How do you grip a surface crowded with Arg and Lys, with only a few hydrophobic side chains among them? Burying a charge costs its hydration, so an antibody has to offer something in return. That is the problem posed by this site on excinuclease ABC subunit C from the PVC group.

Target: MKNGKFFYIYILQSELDASRFYIGLTDDLRRRMRNHNAGRVLHTAKWRPWRLKTYIAFSDRVRAVKFERYLKSASGRAFLKKRL

Starting Fv: VH: QVQLVQSGAEVKKPGASVKVSCKAFGYTFTDHYMHWVRQAPGQGLEWVGWIDADDGRTNYAQKFQGRVTMTRDTSISTAYMELSRLRSDDTAVYYCARGQGTNGGLEIWGQGTMVTVSS VL: DIQMTQSPSSVSASVGDRVTIACRASESIDFQLNWYQQRPGKAPQLLIYAAYNLQSGVPSRFSGSGSGTDFTLTINSLQPEDFATYYCQQGYNKNFTFGGGTKLEIK

Backbone model:
């Protein structure tokens, strides 16, 4: 990609239940956020609205995918709770 | 061990109804959506709908609106799909499948229930 | 509803070949594309979720790529057990849809 395309790992926190978090990967963060809060995403619709807590931009798609996997692991969830 | 065990094969006449059960083992039933997917002989996969095992809320494919009802009984970790006013083109294997939480994939599938509709 | 179009509908290949199967969404589904394998007489099995992620227990010869509307499943070094039908499925919204399937026949 010649135009510096980025891939975003993002973390949402439910405003309805602050103990609920969602981890996602997207190349269009604003559109994806609108879809989450419009109730179009199956696994986040029940606990709307969601606020964007953290996002991390990667220029390298492979690294973004690996980081998403890490955050969804047991050690990654611990890192998320403590640092993000 | 996580698994889904479905009720046995059914033979029905046109105009009748069928109710297929799907019993979940090895996980917290109410933490997940249960999906139903059917496959007519020699054909592809067709999504029928899902039920939220927690609160019983459902969402059906437009093709099945008005003919399908999905329910669950949390006390026995069992989901049900009922299809009414059966026609011969409803002949298919009906699968239940549990979705992965945040990823949307259907990672655990039942063995399938053959429903045959013939006059 | 989001339409999912798979191509080709069938493919014949030899053991050891590299096979590529395409899936196209009628609108952007971001990364929310899953791939399934169905062997004859068996329930489908999840292979790849969220376009890239191998499900636990899936051999590394399977890989997925793509985002937005165009996605690819690749099988490197085809094995006899890979004879099956492959389906893509979008999980972008509440209403799931499957592609029409691609039957892989081993010569």
């Amino acid at each position: 990609m010649k135009n510096g395309k980025f891939f975003y790992i993002y973390i949402l926190q439910s405003e309805l239940d602050a103990s609920r978090f969602y981890i996602g990967l997207t190349d269009d963060l604003r559109r994806r956020m609108r879809n989450h809060n419009a109730g179009r995403v199956l696994h986040t619709a029940k606990w709307r609205p969601w606020r964007l807590k953290t996002y991390i931009a990667f220029s390298d798609r492979v690294r973004a995918v690996k980081f998403e996997r890490y955050l969804k692991s047991a050690s990654g969830r611990a890192f998320l709770k403590k640092r993000l | 061990q996580v698994q889904l065990v479905q009720s046995g094969a059914e033979v029905k006449k046109p105009g009748a109804s069928v109710k297929v059960s799907c019993k979940a083992f090895g996980y917290t039933f109410t933490d997940h959506y249960m999906h139903w997917v059917r496959q007519a002989p020699g054909q592809g996969l067709e999504w029928v709908g899902w039920i939220d095992a927690d609160d019983g809320r459902t969402n059906y494919a437009q093709k099945f609106q008005g003919r399908v009802t999905m329910t669950r009984d949390t006390s026995i970790s069992t989901a049900y799909m009922e299809l009414s006013r059966l026609r011969s083109d409803d002949t298919a294997v009906y699968y239940c499948a549990r979705g992965q939480g945040t990823n949307g994939g259907l990672e655990i599938w039942g063995q399938g229930t053959m429903v045959t509709v013939s006059s | 509803d989001i339409q999912m179009t798979q191509s080709p509908s069938s493919v014949s290949a030899s053991v050891g070949d590299r096979v590529t199967i395409a899936c196209r969404a009628s609108e952007s589904i971001d990364f929310q594309l899953n791939w399934y394998q169905q062997r004859p007489g068996k329930a489908p099995q999840l292979l790849i979720y969220a376009a890239y992620n191998l499900q636990s227990g899936v051999p590394s010869r399977f890989s997925g790529s793509g985002s937005g509307t165009d996605f690819t499943l690749t099988i490197n070094s085809l094995q006899p057990e890979d004879f099956a039908t492959y389906y893509c499925q979008q999980g972008y919204n509440k209403n799931f849809t499957f592609g029409g399937g691609t039957k892989l026949e081993i010569k």

All structures and outcomes here are computed predictions, with no experiment to confirm them. Antibody residues are marked HC (heavy chain) or LC (light chain), and unmarked residues belong to the target. Numbering is sequential along each chain.

## Trial 1: HC 33 and LC 93

The swaps are HC Tyr33 to Phe and LC Asn93 to Tyr. HC Tyr33 rests against Leu42 and hydrogen-bonds to its backbone, while LC Asn93 only grazes Arg40 and Leu42. Predicted affinity rises relative to the start, making this the current lead.

HC Phe33 packs against Leu42 and His43. LC Tyr93 lies against Arg40 and hydrogen-bonds to Arg31, which also gains a salt bridge from LC Glu27. Better engagement of these arginines may explain the gain, but neither swap is tested alone.

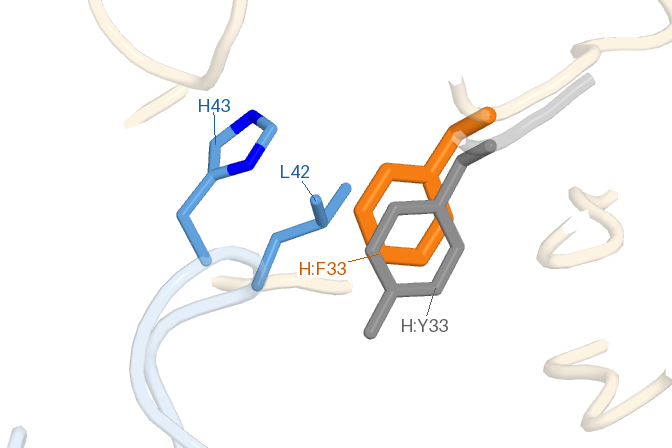
HC Tyr33 to Phe beside Leu42 and His43, with the old side chain gray, the new one orange and target residues blue. These views use one predicted model apiece and draw its polar contacts as dashes; only those that persist from model to model count as bonds in the text.

## Trial 2: LC 93 and LC 94

Next come LC Tyr93 to Gln and LC Lys94 to Gln. The tyrosine contacts Arg31 and Arg40, and the lysine hydrogen-bonds to the backbones of Gly39 and Arg40. The pair reduces predicted binding compared with the current lead.

LC Gln93 loses Arg31 and scarcely reaches Arg40. LC Gln94 keeps the Gly39 bond but not the Arg40 one. Either loss could be responsible.

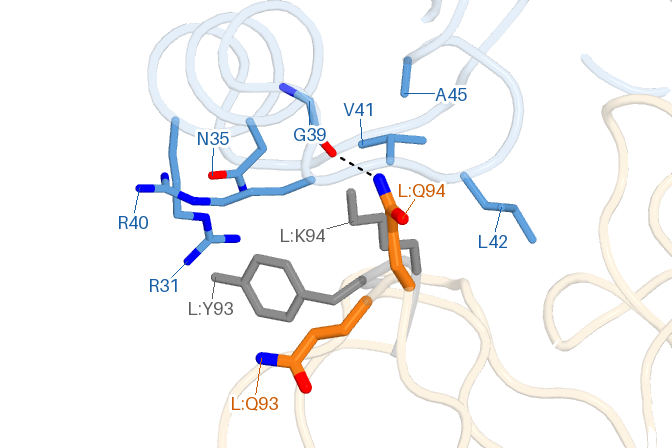
LC Tyr93 to Gln and LC Lys94 to Gln near Arg31, Gly39, Arg40 and Leu42.

## Trial 3: LC 30

LC Asp30 to Phe replaces a residue that hydrogen-bonds to Thr26 but sits near the like charge of target Asp27. The computed call is far worse. No reliable pose emerges, so it is only a guess that the ring is too bulky for this polar spot.

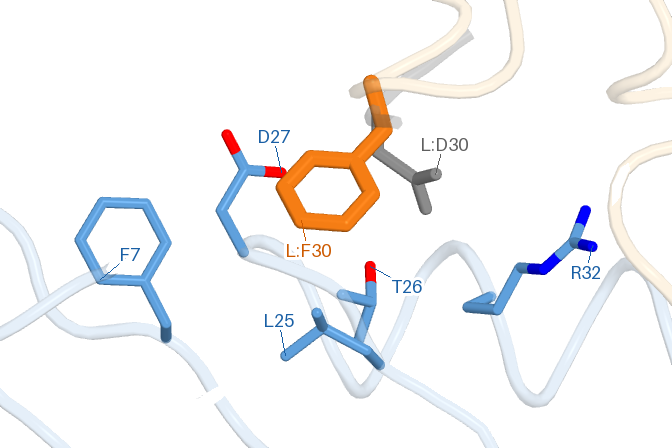
LC Asp30 to Phe near target Thr26 and Asp27.

## Trial 4: LC 28

LC Ser28 to Glu changes a residue whose backbone hydrogen-bonds to Arg31. Modelled affinity comes out behind the current lead.

The glutamate packs against Arg31, which trades its salt bridge with LC Glu27 for one with LC Asp30 and loses its packing with LC Tyr92. Another acid seems to disturb an already well-served arginine.

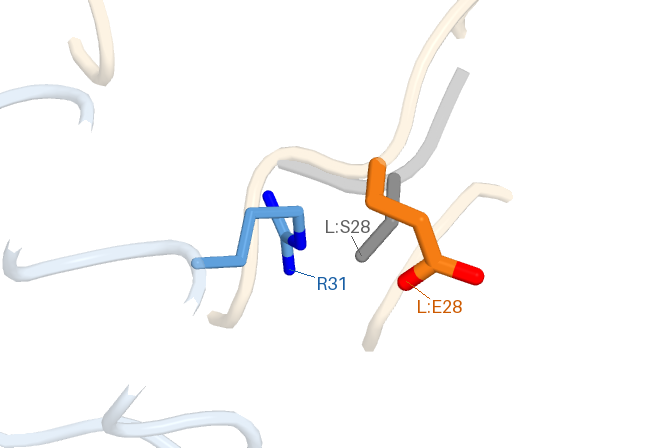
LC Ser28 to Glu beside Arg31.

## Trial 5: HC 33 and LC 52

This trial pairs HC Phe33 to Thr with LC Tyr52 to Asp. The first ring covers Leu42 and His43, the second Arg61 and Val65. Predicted affinity falls sharply, with no dependable pose to inspect. Lost aromatic packing at either position is a plausible cause.

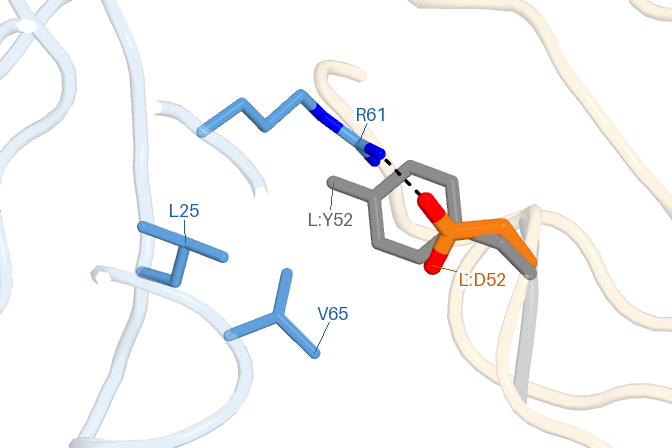
LC Tyr52 to Asp near Arg61 and Val65.

## Trial 6: LC 27

LC Glu27 to Asp shortens the acid paired with Arg31. This does essentially nothing to predicted binding. The salt bridge survives, suggesting that either length can reach. The current lead keeps Glu.

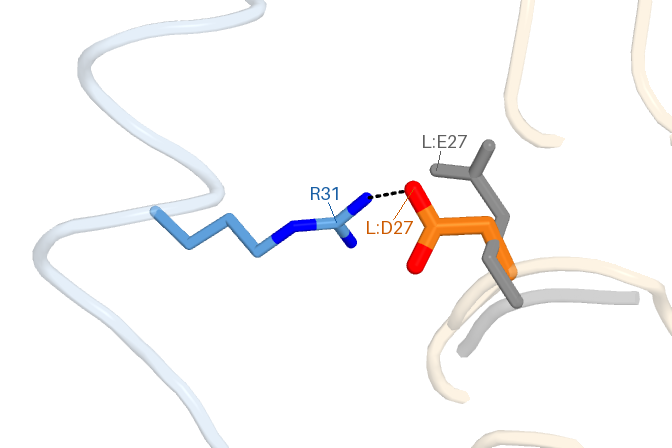
LC Glu27 to Asp beside Arg31.

## Trial 7: HC 103 and LC 92

The swaps are HC Asn103 to Phe and LC Tyr92 to Thr. The asparagine brushes Tyr22, Glu68 and Lys72. The tyrosine hydrogen-bonds to Arg31 and Asn35 and packs against Arg31 and Arg32. The prediction is far worse.

There is no trustworthy pose. Threonine probably cannot span the tyrosine's contacts, though the phenylalanine may hurt too.

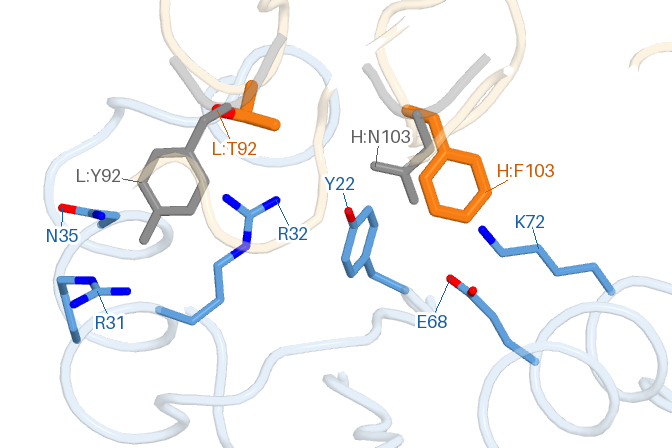
HC Asn103 to Phe and LC Tyr92 to Thr with Tyr22, Arg31, Asn35 and Lys72.

## Trial 8: LC 52

LC Tyr52 to Phe removes the hydroxyl from the ring lying on Arg61 and Val65. Expected affinity comes out even. Both contacts persist, so the ring appears to do the work. Tyr stays in the current lead.

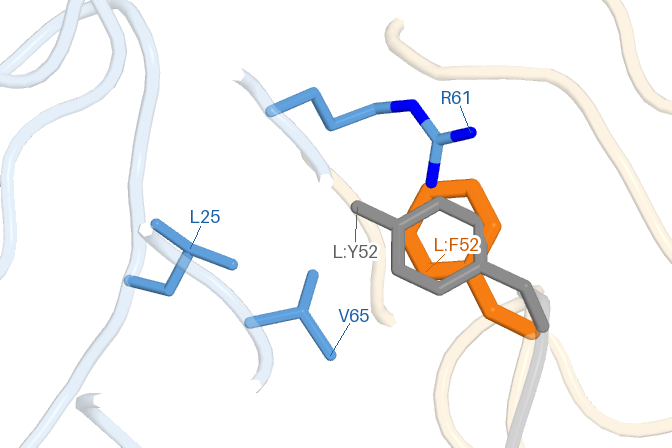
LC Tyr52 to Phe near Arg61 and Val65.

## Trial 9: LC 92

LC Tyr92 to Trp enlarges the aromatic that meets Arg31, Arg32 and Asn35. Predicted affinity falls steeply.

Tryptophan packs against Arg32 and Asn35 but makes none of the tyrosine's hydrogen bonds, and Arg31 also loses LC Glu27 and LC Tyr93. The phenol's shape and hydroxyl likely organize this whole cluster.

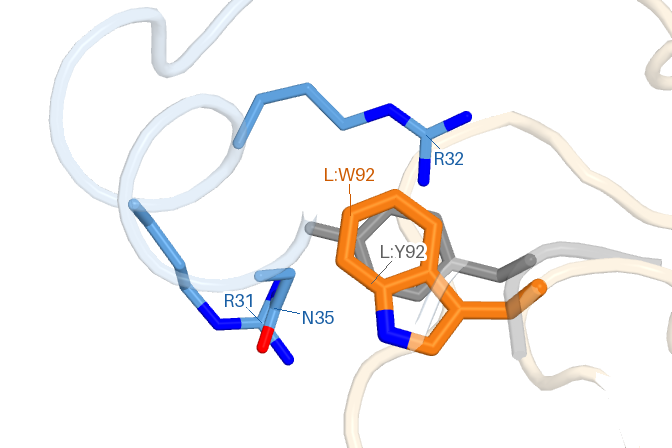
LC Tyr92 to Trp among Arg31, Arg32 and Asn35.

## Trial 10: HC 101

HC Gly101 to Thr adds a side chain where the loop hardly touches His43. The swap improves predicted binding and joins the current lead.

The new hydrogen bond to His43 comes from the threonine's backbone. Replacing flexible glycine may steady the loop in a suitable shape.

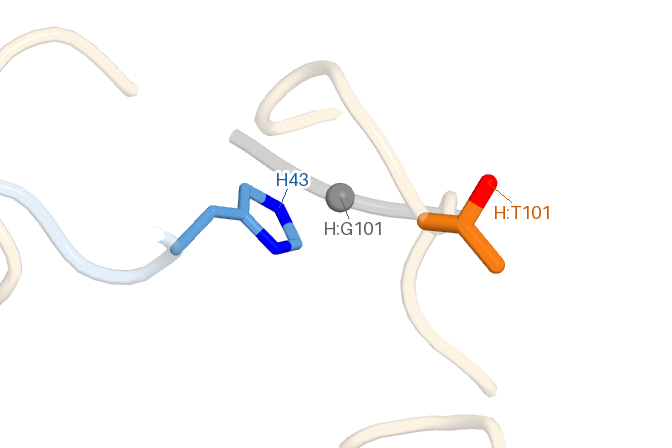
HC Gly101 to Thr beside His43.

## Trial 11: HC 104

HC Gly104 to Tyr alters a position with no consistent target contact. Computed affinity comes out ahead, and this swap is carried forward too.

The tyrosine hydrogen-bonds to Tyr22 and packs against Val41, Leu42 and His43, while HC Thr102 and HC Asn103 gain hydrogen bonds to Lys72. The ring probably fills unused space and helps seat its neighbors.

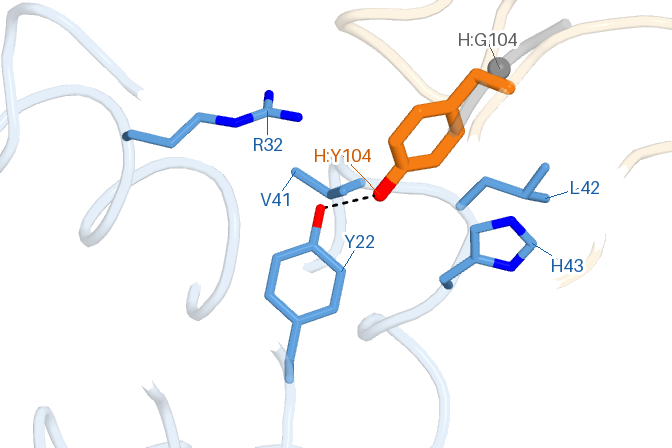
HC Gly104 to Tyr with Tyr22, Val41, Leu42 and His43.

## Trial 12: HC 101

HC Thr101 to Arg puts a long, charged side chain on the backbone that bonds to His43. Predicted affinity stays level, and Thr is retained. Arginine makes the same bond, which fits a role based on backbone shape more than side-chain identity.

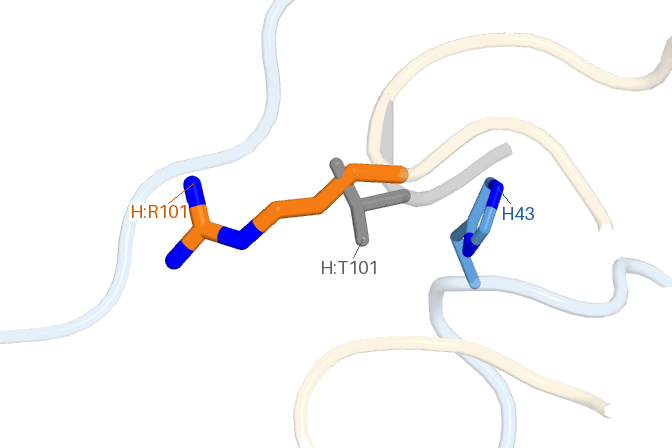
HC Thr101 to Arg beside His43.

## Trial 13: HC 103

HC Asn103 to Ile replaces a residue that now hydrogen-bonds to Lys72 and, through its backbone, to His43. The swap greatly reduces modelled binding.

Isoleucine finds no lasting contact, HC Thr102 loses Lys72, and HC Tyr104 loses Val41 and Leu42. A branched, nonpolar side chain apparently unseats this stretch of loop.

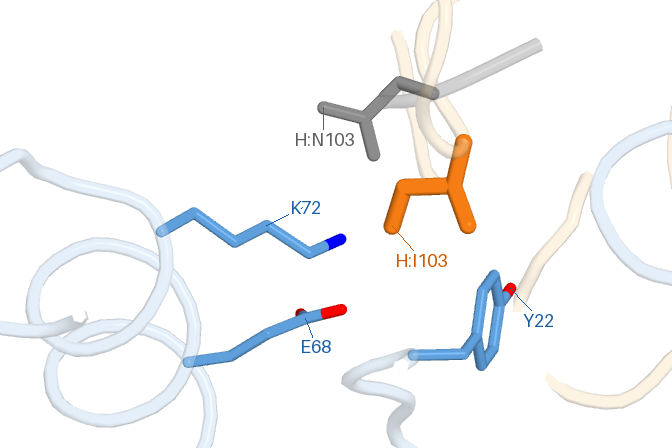
HC Asn103 to Ile near Tyr22, Glu68 and Lys72.

## Trial 14: HC 57 and LC 52

HC Arg57 to Trp comes with LC Tyr52 to Gln. The arginine leans on Lys46, while the tyrosine covers Arg61 and Val65 and now also hydrogen-bonds to Arg61. The computed verdict is far worse.

Tryptophan touches Ala45 and Lys46, and glutamine keeps only the Arg61 packing. Losing the LC ring would fit the earlier trials, but the two effects cannot be separated.

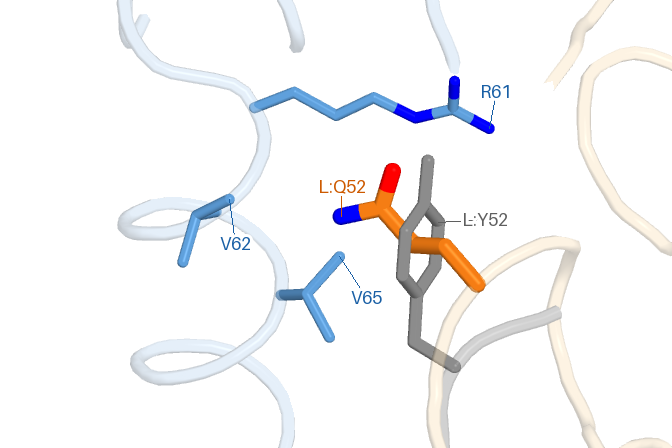
LC Tyr52 to Gln near Arg61 and Val65.

## Trial 15: HC 103

HC Asn103 to Arg puts a positive charge on the partner of His43 and Lys72. Predicted affinity comes out far behind the current lead.

Arginine forms a salt bridge with Glu68 but sits close to Lys72, and HC Tyr104 loses Tyr22 and Val41. Repulsion and a disturbed loop likely outweigh the new ion pair.

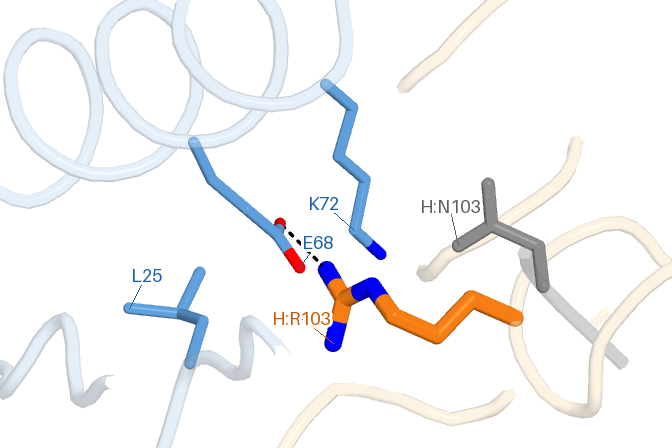
HC Asn103 to Arg near Glu68 and Lys72.

## Trial 16: LC 31

LC Phe31 to Tyr adds a hydroxyl to the ring touching Phe7, Leu25 and Arg61. Expected affinity holds level, so Phe stays.

Tyrosine keeps Leu25 and exchanges the other contacts for target Thr26 and Asp27, hydrogen-bonding to the latter. Gains and losses seem to cancel.

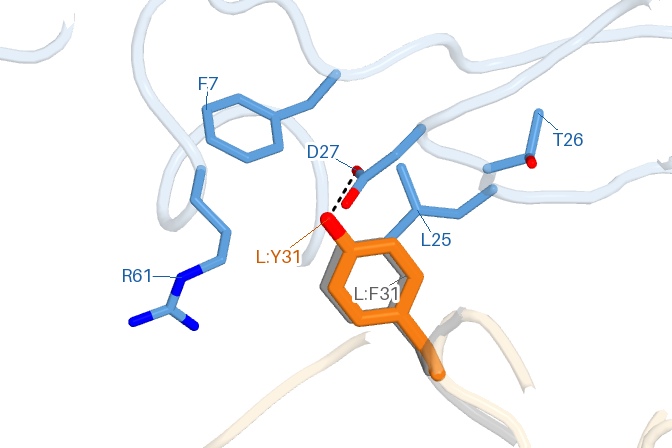
LC Phe31 to Tyr among target Phe7, Leu25, Thr26, Asp27 and Arg61.

## Trial 17: HC 103 and LC 92

The swaps are HC Asn103 to Ile and LC Tyr92 to Arg. The asparagine holds His43 and Lys72, and the tyrosine holds Arg31, Arg32 and Asn35. Together the swaps sharply reduce predicted binding.

No convincing pose results. The isoleucine is already damaging alone, and placing arginine beside two target arginines may add repulsion.

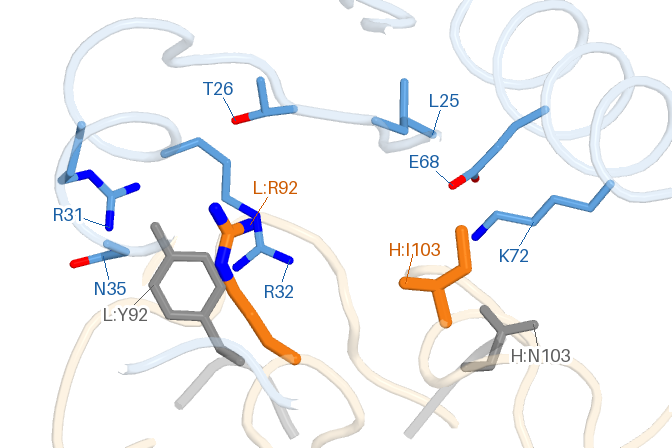
HC Asn103 to Ile and LC Tyr92 to Arg with Arg31, Arg32, Asn35 and Lys72.

## What the predictions favor

The best design comes from trial 11: VH: QVQLVQSGAEVKKPGASVKVSCKAFGYTFTDHFMHWVRQAPGQGLEWVGWIDADDGRTNYAQKFQGRVTMTRDTSISTAYMELSRLRSDDTAVYYCARGQTTNYGLEIWGQGTMVTVSS VL: DIQMTQSPSSVSASVGDRVTIACRASESIDFQLNWYQQRPGKAPQLLIYAAYNLQSGVPSRFSGSGSGTDFTLTINSLQPEDFATYYCQQGYYKNFTFGGGTKLEIK

It carries HC Tyr33 to Phe, HC Gly101 to Thr, HC Gly104 to Tyr and LC Asn93 to Tyr. Its predicted binding is far better than the start's, and its interface is modelled with confidence.

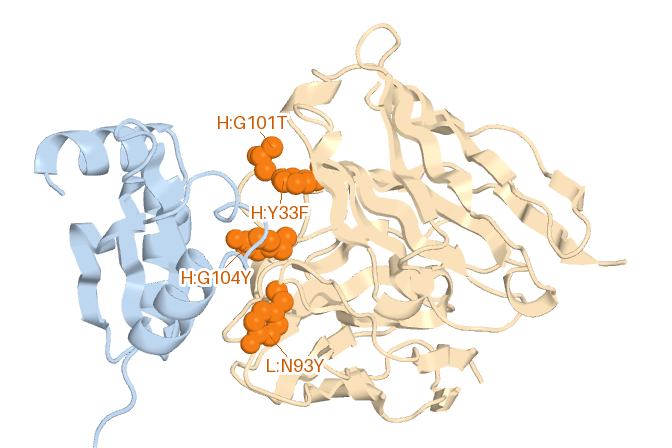
The final complex, with the target pale blue, the antibody pale orange and side chains that differ from the start as orange spheres.

The predictions favor aromatic rings spread across this site. HC Phe33, HC Trp50, HC Tyr104 and LC Phe96 surround Leu42. Either Phe or Tyr serves at LC 31, over Leu25, and at LC 52, over Arg61 and Val65. Around Arg31, the preferred arrangement is Tyr at LC 92, supported by LC Tyr93 and an acid of either length at LC 27.

In the third HC loop, they favor Thr or Arg over Gly at HC 101, and the small, neutral amide of Asn at HC 103 beside Lys72. Other polar contacts come from LC Asp30 at Thr26, LC Lys94 along the Gly39 and Arg40 backbone, and HC Asp55 at Lys46.

They argue against Phe at LC 30, Trp at LC 92, Ile or Arg at HC 103 and, less certainly, removing the interface rings. Charge matching alone is a poor guide here: Glu at LC 28 and Arg at HC 103 each approach an opposite charge, yet both cost existing contacts and lower predicted affinity.